# A nanobody against a bacterial YcfA family protein

The nanobody covered a surface of its target, a bacterial YcfA family protein, where a helix lay beside a set of strands and their connecting loops. This patch offered aliphatic and aromatic side chains, along with backbone groups available for hydrogen bonding.

Target sequence: MPKIPSMSSTELVKLLVKSGAFFVRQGKTDHAIYARIVDGRRYSAPVQMGKKSLNPVYCKRIFRQLKLTDSEIEDVLT

Starting binder: QVQLVESGGGLVQAGGSLRLSCAASGFLPNLLQMGWYRQAPGKQRELVAAISSGGIIMYADFVEGRFTISRGNAKNTVYLQMNSLSVEDTAVYYCATLIVGRDGLARIYWGQGTQVTVSS

Predicted complex (target, then binder):
Amino acid sequence: MPKIPSMSSTELVKLLVKSGAFFVRQGKTDHAIYARIVDGRRYSAPVQMGKKSLNPVYCKRIFRQLKLTDSEIEDVLT
Amino acid sequence: QVQLVESGGGLVQAGGSLRLSCAASGFLPNLLQMGWYRQAPGKQRELVAAISSGGIIMYADFVEGRFTISRGNAKNTVYLQMNSLSVEDTAVYYCATLIVGRDGLARIYWGQGTQVTVSS
Repeated sequence: MPKIPSMSSTELVKLLVKSGAFFVRQGKTDHAIYARIVDGRRYSAPVQMGKKSLNPVYCKRIFRQLKLTDSEIEDVLT
Repeated sequence: QVQLVESGGGLVQAGGSLRLSCAASGFLPNLLQMGWYRQAPGKQRELVAAISSGGIIMYADFVEGRFTISRGNAKNTVYLQMNSLSVEDTAVYYCATLIVGRDGLARIYWGQGTQVTVSS
């Protein structure tokens, strides 16, 4: 289980893109929809934008919605 | 400022092809993705195809192998080759880029859009 720090919305987006996620569309309010293809299937998550600090529980949820494994999370964090 | 210039849109008959081009210019310090999005009447602007700085590509399901995104050598230019066009592809097509600016904020910059109209 990698240790996930708090981070800004921008830092989270950088990590998601590093893992192969893409911006899909603007969601409701201040959320942007990002998606990844994993094993031929598309997974998406609404990412809250404009935040200077997102807590680790939130970031982990986004990683899991986009089906990042523990190894992938560790890779993007380093 | 970041500027995006699209070209290549127009009127084409169903079954035809178009090639869209987009060039980004200005301050591009950390360009993470470039891609094409479209907005049809009454619909949200949604992904068509995008390519990351590392070369990973994503296509929307509706593309069904008909479109190909590619990147120019300078990595600030992308192309969309659209084949086998149908009436359902009629939309304004926007180039977009995801950039992290000097302030550390990730922003999506949009072109003005280019109209693609497919007649039956």

All structures and binding outcomes here were computed predictions, and none was measured. Residues are numbered sequentially along each chain, without an antibody numbering scheme. Each round made one substitution in the parent, the best binder up to that point, either in or beside the antigen-binding loops CDR1, CDR2 and CDR3.

## CDR3 and CDR1 across the helix and strands

In round 1, when p.Val100Gln was made in CDR3, predicted binding went down. Valine had rested against Thr10 and Lys14 of the target helix, whereas glutamine kept only Lys14. A new hydrogen bond from binder Gln44 to the backbone of target Gln26 did not compensate. A compact nonpolar group probably suited this spot better, and valine stayed.

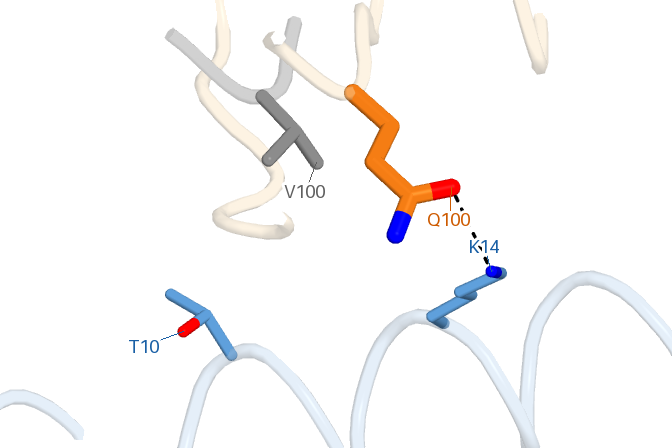
The p.Val100Gln site, with the old side chain in gray, the new one in orange, and target Thr10 and Lys14 in blue. Only one of the repeated predictions is pictured each time, with dashes for its possible hydrogen bonds; the text follows the consensus of the predictions, so the two can differ.

Carrying p.Gln33Val in CDR1, the binder of round 2 was about unchanged in predicted binding. Glutamine had contacted target Val17 and Phe22 and hydrogen-bonded to the backbone of Ala21 and Phe23. Valine kept only the Phe22 contact, while binder Gln44 again bonded to the target Gln26 backbone. The lost bonds thus seemed dispensable, although the parent was retained.

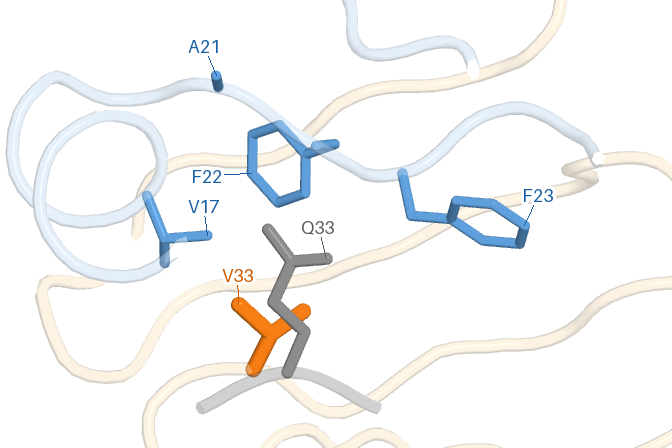
The p.Gln33Val site with target Val17, Ala21, Phe22 and Phe23.

Benchmarked against the parent, the p.Ala106His variant of round 3 ranked far lower for predicted binding and was dropped. This CDR3 alanine had sat against target Thr10 and bonded to it through its backbone. Histidine instead met target Phe23, Tyr34 and Met49, hydrogen-bonding to Tyr34. The pose shifted, binder Leu47 lost its backbone bond with target Val24, and binder Ala50 and Ser52 left target Phe22. The polar ring apparently could not be housed in the original arrangement.

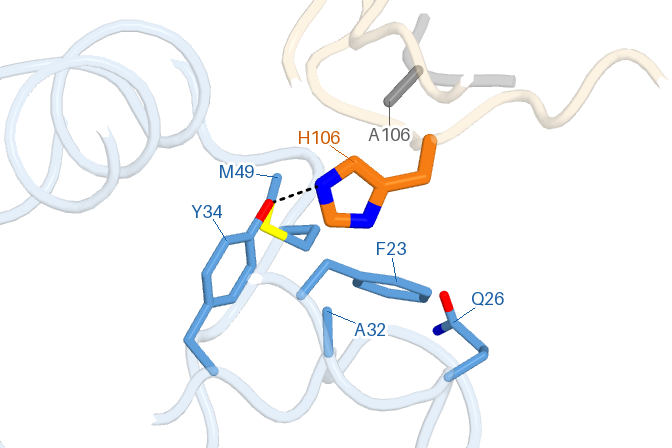
The p.Ala106His site, with the old binder laid onto the new pose beside target Phe23, Gln26, Ala32, Tyr34 and Met49.

When round 4 introduced p.Gly101Ala into CDR3, predicted binding went up, and this variant became the parent. Neither residue touched the target steadily. Elsewhere, binder Leu98 gained contact with target Tyr34, and binder Ala106 with target Val13, while binder Leu47 lost its backbone bond with target Val24 and binder Val100 left target Lys14. Alanine restricts a backbone more than glycine does, so it may have favored a useful loop shape.

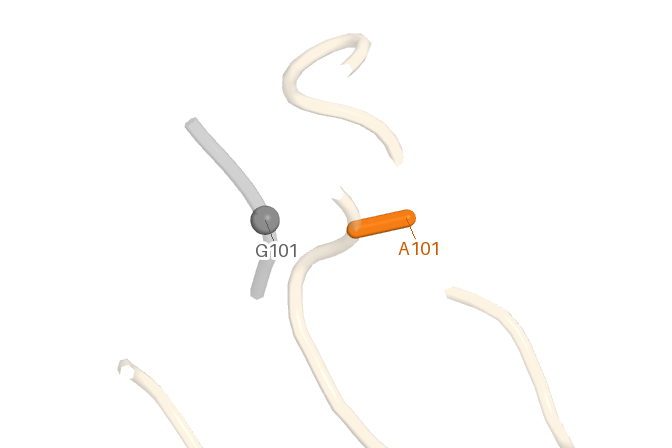
The p.Gly101Ala site, with no target residue close enough to be drawn.

## Around target Phe22 and the neighboring helix

With p.Ser52Val in CDR2, the binder of round 5 was severely impaired in predicted binding, so serine stayed. Both residues contacted target Phe22. With valine, however, binder Leu47 gained that ring as Ala50 lost it, and binder Tyr37 and Leu47 both came away from target Val24. The bulkier, branched side chain may have disturbed the fit of its neighbors.

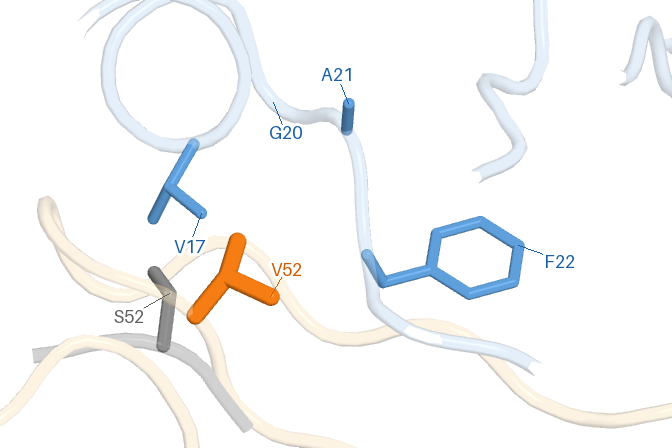
The p.Ser52Val site with target Val17, Gly20, Ala21 and Phe22.

Set against the parent, the p.Leu32Asp variant of round 6 ranked lower for predicted binding and was discarded. The CDR1 leucine had lain against target Lys14 and Val17, but aspartate only grazed Val17. Contacts around binder Gln33 were reshuffled, and binder Tyr37 lost target Val24. No salt bridge to Lys14 appeared, suggesting that the lysine served here mainly as a hydrocarbon surface.

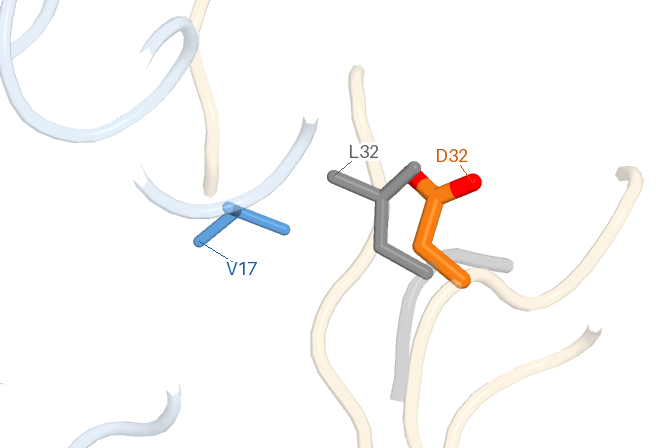
The p.Leu32Asp site, with the old binder laid onto the new pose beside target Val17.

When p.Ala106Leu was made in round 7, predicted binding stayed about level, and alanine was retained. Leucine preserved the backbone hydrogen bond to target Thr10 and the contacts with Thr10 and Val13. Elsewhere there were trades, such as binder Val100 regaining target Lys14 while binder Leu98 lost target Tyr34. Since leucine fitted, size alone seemed unlikely to explain the histidine result.

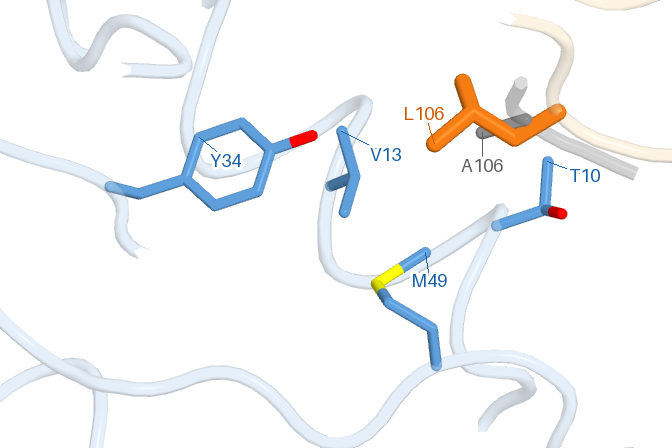
The p.Ala106Leu site with target Thr10, Val13, Tyr34 and Met49.

Carrying p.Met58Asn in CDR2, the binder of round 8 was improved in predicted binding and became the parent, with Ala101 carried along. Methionine had stretched across target Phe22, Ala35, Arg36 and Ile37. Asparagine kept only Phe22 but added a hydrogen bond to the backbone of target Gly20. Among other shifts, binder Gln33 bonded to the target Ala21 backbone, and binder Leu47 moved from target Val24 to Phe22. A short amide pairing with this target loop plausibly mattered more than the broad reach of a flexible methionine.

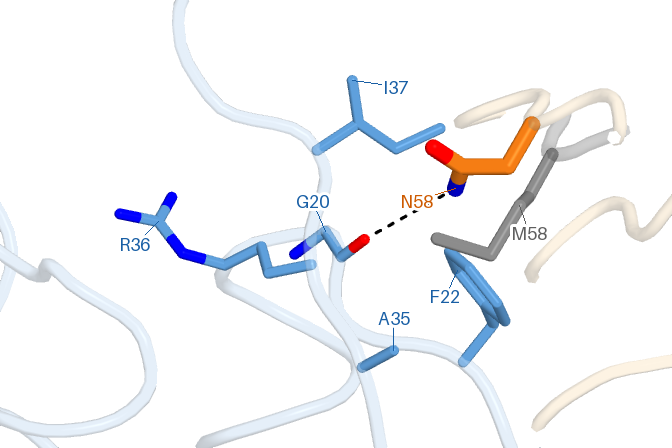
The p.Met58Asn site with target Gly20, Phe22, Ala35, Arg36 and Ile37.

## CDR3 around target Thr10

Benchmarked against this parent, the p.Ala106Val variant of round 9 ranked about equally for predicted binding and was not adopted. Valine kept the contacts with target Thr10 and Val13 and reached Met49, but lacked the backbone bond to Thr10. Added nonpolar contact, including binder Leu98 against target Phe23, may have balanced that loss.

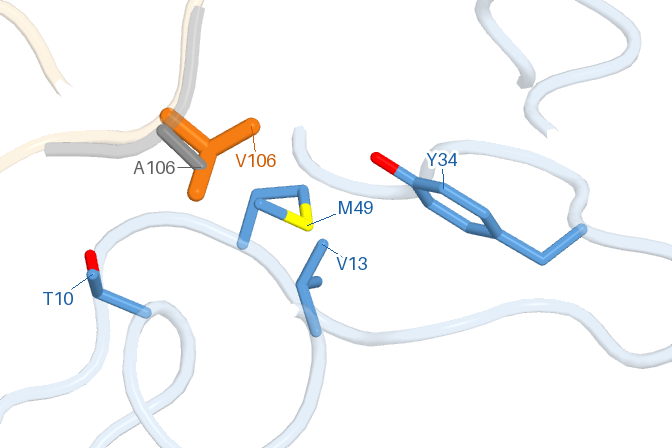
The p.Ala106Val site with target Thr10, Val13, Tyr34 and Met49.

When round 10 made p.Val100Thr, predicted binding fell, and valine stayed. Valine had leaned on target Thr10, whereas threonine only brushed Thr10 and Lys14. Threonine has nearly the same shape, with a hydroxyl replacing a methyl. Together with the glutamine result, this pointed to a need for nonpolar surface at this position.

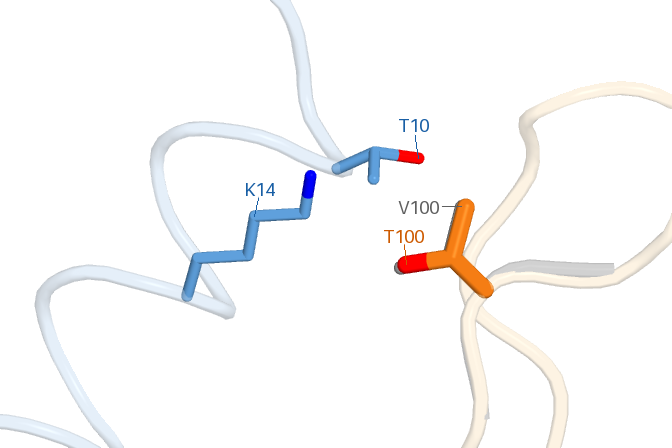
The p.Val100Thr site with target Thr10 and Lys14.

Bearing p.Leu105His, the binder of round 11 was essentially unchanged in predicted binding, and the parent stood. Leucine had made only glancing contact with target Thr10 and Gly50, while histidine settled against Gly50. That loop glycine had no side chain to bury, which may explain why the closer approach brought little.

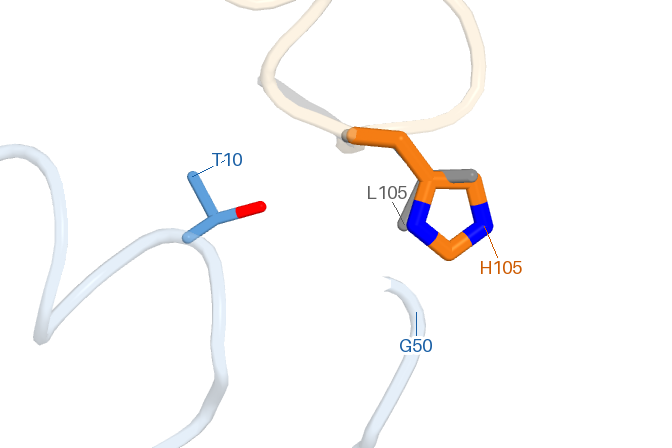
The p.Leu105His site with target Thr10 and Gly50.

Compared with the parent, the p.Gly104Lys variant of round 12 ranked about the same for predicted binding and was set aside. Both residues hydrogen-bonded to target Thr10 through their own backbone. The long, charged side chain found no target partner and presumably faced solvent.

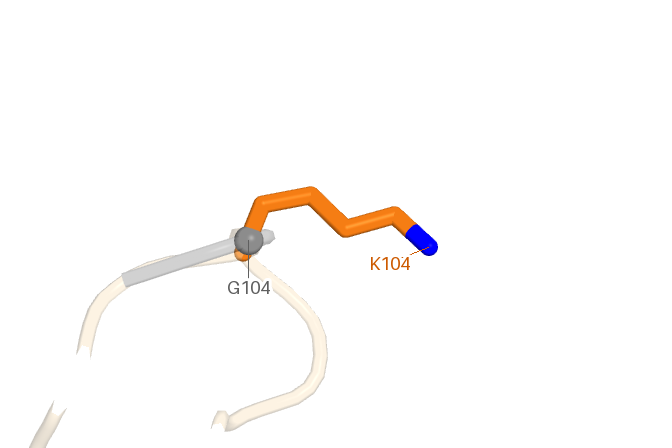
The p.Gly104Lys site, with no target residue drawn.

When p.Ala106Gln was made in round 13, predicted binding dropped sharply, and alanine remained. Glutamine hydrogen-bonded to target Thr10 and reached Met49, but gave up alanine's backbone bond and its close fit against Thr10 and Val13. Leucine and valine had been tolerated where histidine and glutamine were not, so the site appeared to favor an aliphatic group seated on the helix.

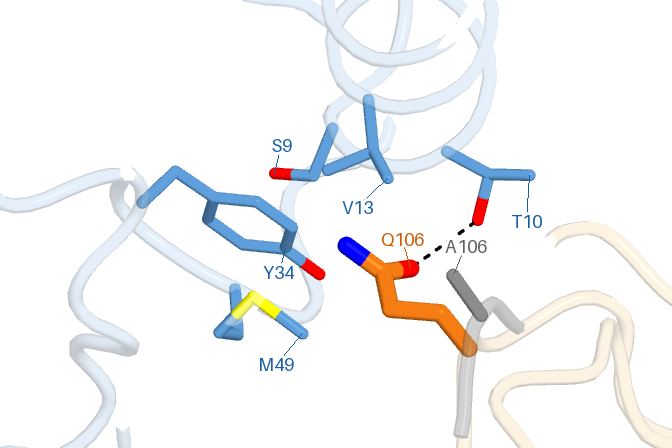
The p.Ala106Gln site with target Ser9, Thr10, Val13, Tyr34 and Met49.

Carrying p.Gly104His, the binder of round 14 was about level with the parent in predicted binding, so glycine stayed. The backbone hydrogen bond to target Thr10 survived again. As with lysine, the position seemed to act through its main chain, with little regard for the side chain.

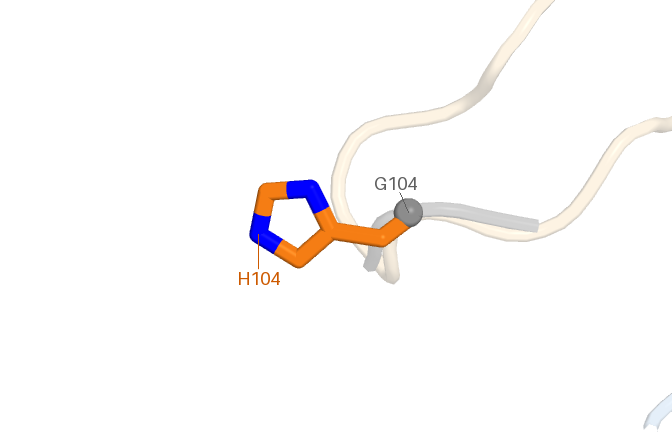
The p.Gly104His site, with no target residue drawn.

Benchmarked against the parent, the p.Leu105Arg variant of round 15 ranked about equally for predicted binding and was not kept. Arginine, like leucine, merely skimmed target Thr10 and Gly50. Similar results for aliphatic, aromatic and charged residues suggested a permissive position at the rim of the interface.

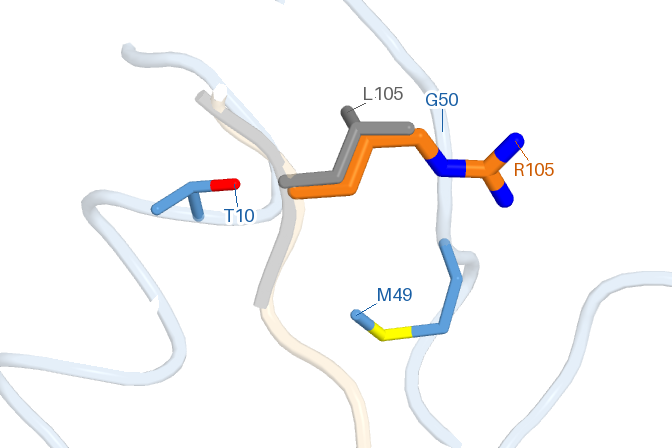
The p.Leu105Arg site with target Thr10, Met49 and Gly50.

## The end of the helix and the strand surface

When round 16 placed p.Ser52Tyr in CDR2, predicted binding went down steeply, and serine was retained. In this parent, serine had only lightly touched target Val17. Tyrosine pressed against Val17 and Lys18, so the contacts alone did not explain the loss. Taken with the valine result, it suggested that the position needed a small residue.

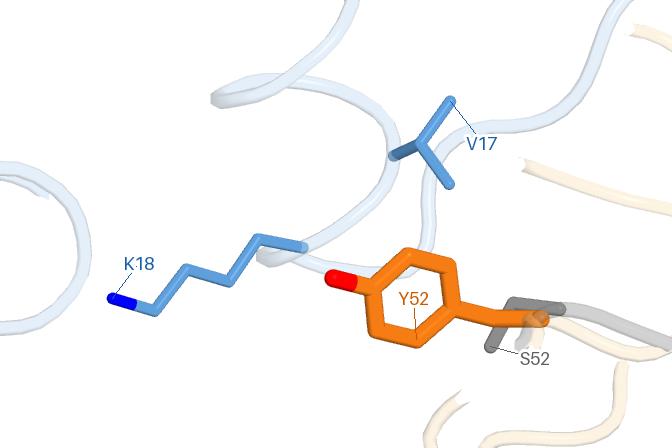
The p.Ser52Tyr site with target Val17 and Lys18.

With p.Tyr59Phe in CDR2, the binder of round 17 was about unchanged in predicted binding, and tyrosine stayed. Either residue made only marginal contact with target Ile37. The hydroxyl had no hydrogen-bond partner on the target, which probably explained why its removal mattered little.

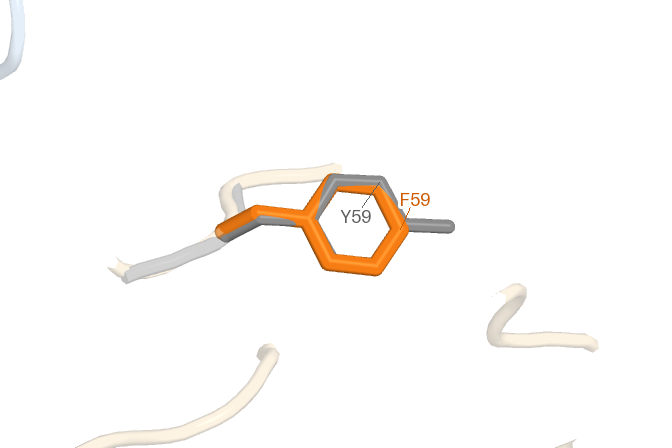
The p.Tyr59Phe site, with no target residue close enough to be drawn.

Set against the parent, the p.Gln33Tyr variant of round 18 ranked lower for predicted binding and was dropped. Tyrosine kept the contact with target Phe22 and the bond to the Phe23 backbone, and added Val17. It lost the bond to the target Ala21 backbone, and binder Leu98 left target Tyr34. Because valine had shed both bonds without evident cost in an earlier parent, the ring's bulk seemed the likelier cause.

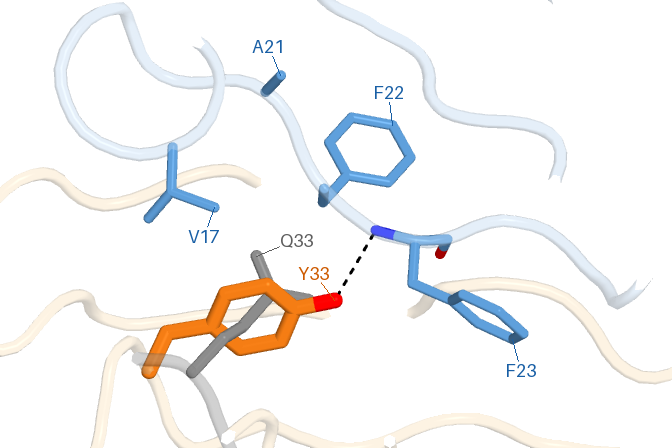
The p.Gln33Tyr site with target Val17, Ala21, Phe22 and Phe23.

When p.Ile108Val was made in CDR3 in round 19, predicted binding stayed roughly where it was, and isoleucine was kept. Both branched side chains lay against target Phe23. Valine, one carbon smaller, apparently still covered enough of the ring.

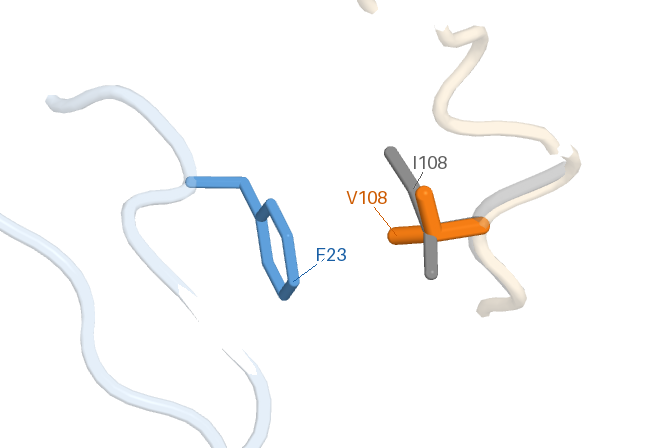
The p.Ile108Val site with target Phe23.

## The whole interface

The best design of the series was p.Met58Asn + p.Gly101Ala. It ranked far above the starting binder for predicted binding, and its interface was modelled with confidence.

Final binder: QVQLVESGGGLVQAGGSLRLSCAASGFLPNLLQMGWYRQAPGKQRELVAAISSGGIINYADFVEGRFTISRGNAKNTVYLQMNSLSVEDTAVYYCATLIVARDGLARIYWGQGTQVTVSS

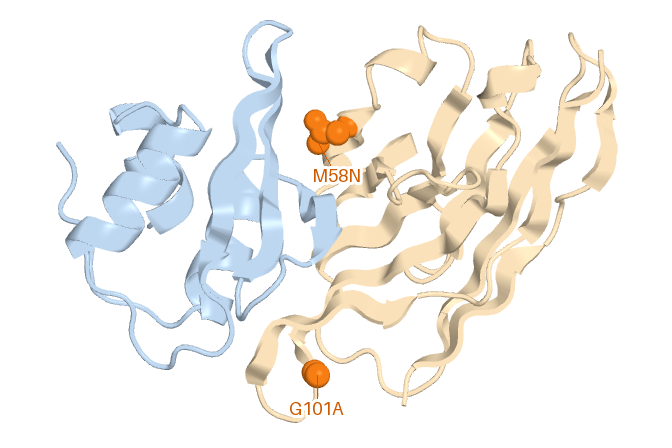
The final complex, with the target in pale blue, the binder in pale orange, and the side chains of p.Met58Asn + p.Gly101Ala as orange spheres.

The predictions favored a binder that covered the target's two adjacent phenylalanines and bonded to the backbone around them. Binder Gln33, Leu47 and Asn58 met target Phe22, while binder Tyr37, Ile108 and Trp110 met target Phe23, though the framework residues among these were never varied. Asparagine at binder position 58, reaching the backbone of target Gly20, was preferred to methionine. Glutamine or valine served at 33, and isoleucine or valine at 108.

Along the target helix, the predictions favored nonpolar binder side chains: leucine at 32, valine at 100, and alanine, valine or leucine at 106. Alanine was preferred to glycine at 101, perhaps for loop shape, while positions 104 and 105 accepted every replacement tried. The changes to avoid were polar or charged residues facing the helix at 32, 100 and especially 106, a bulky ring at 33, and side chains larger than serine at 52.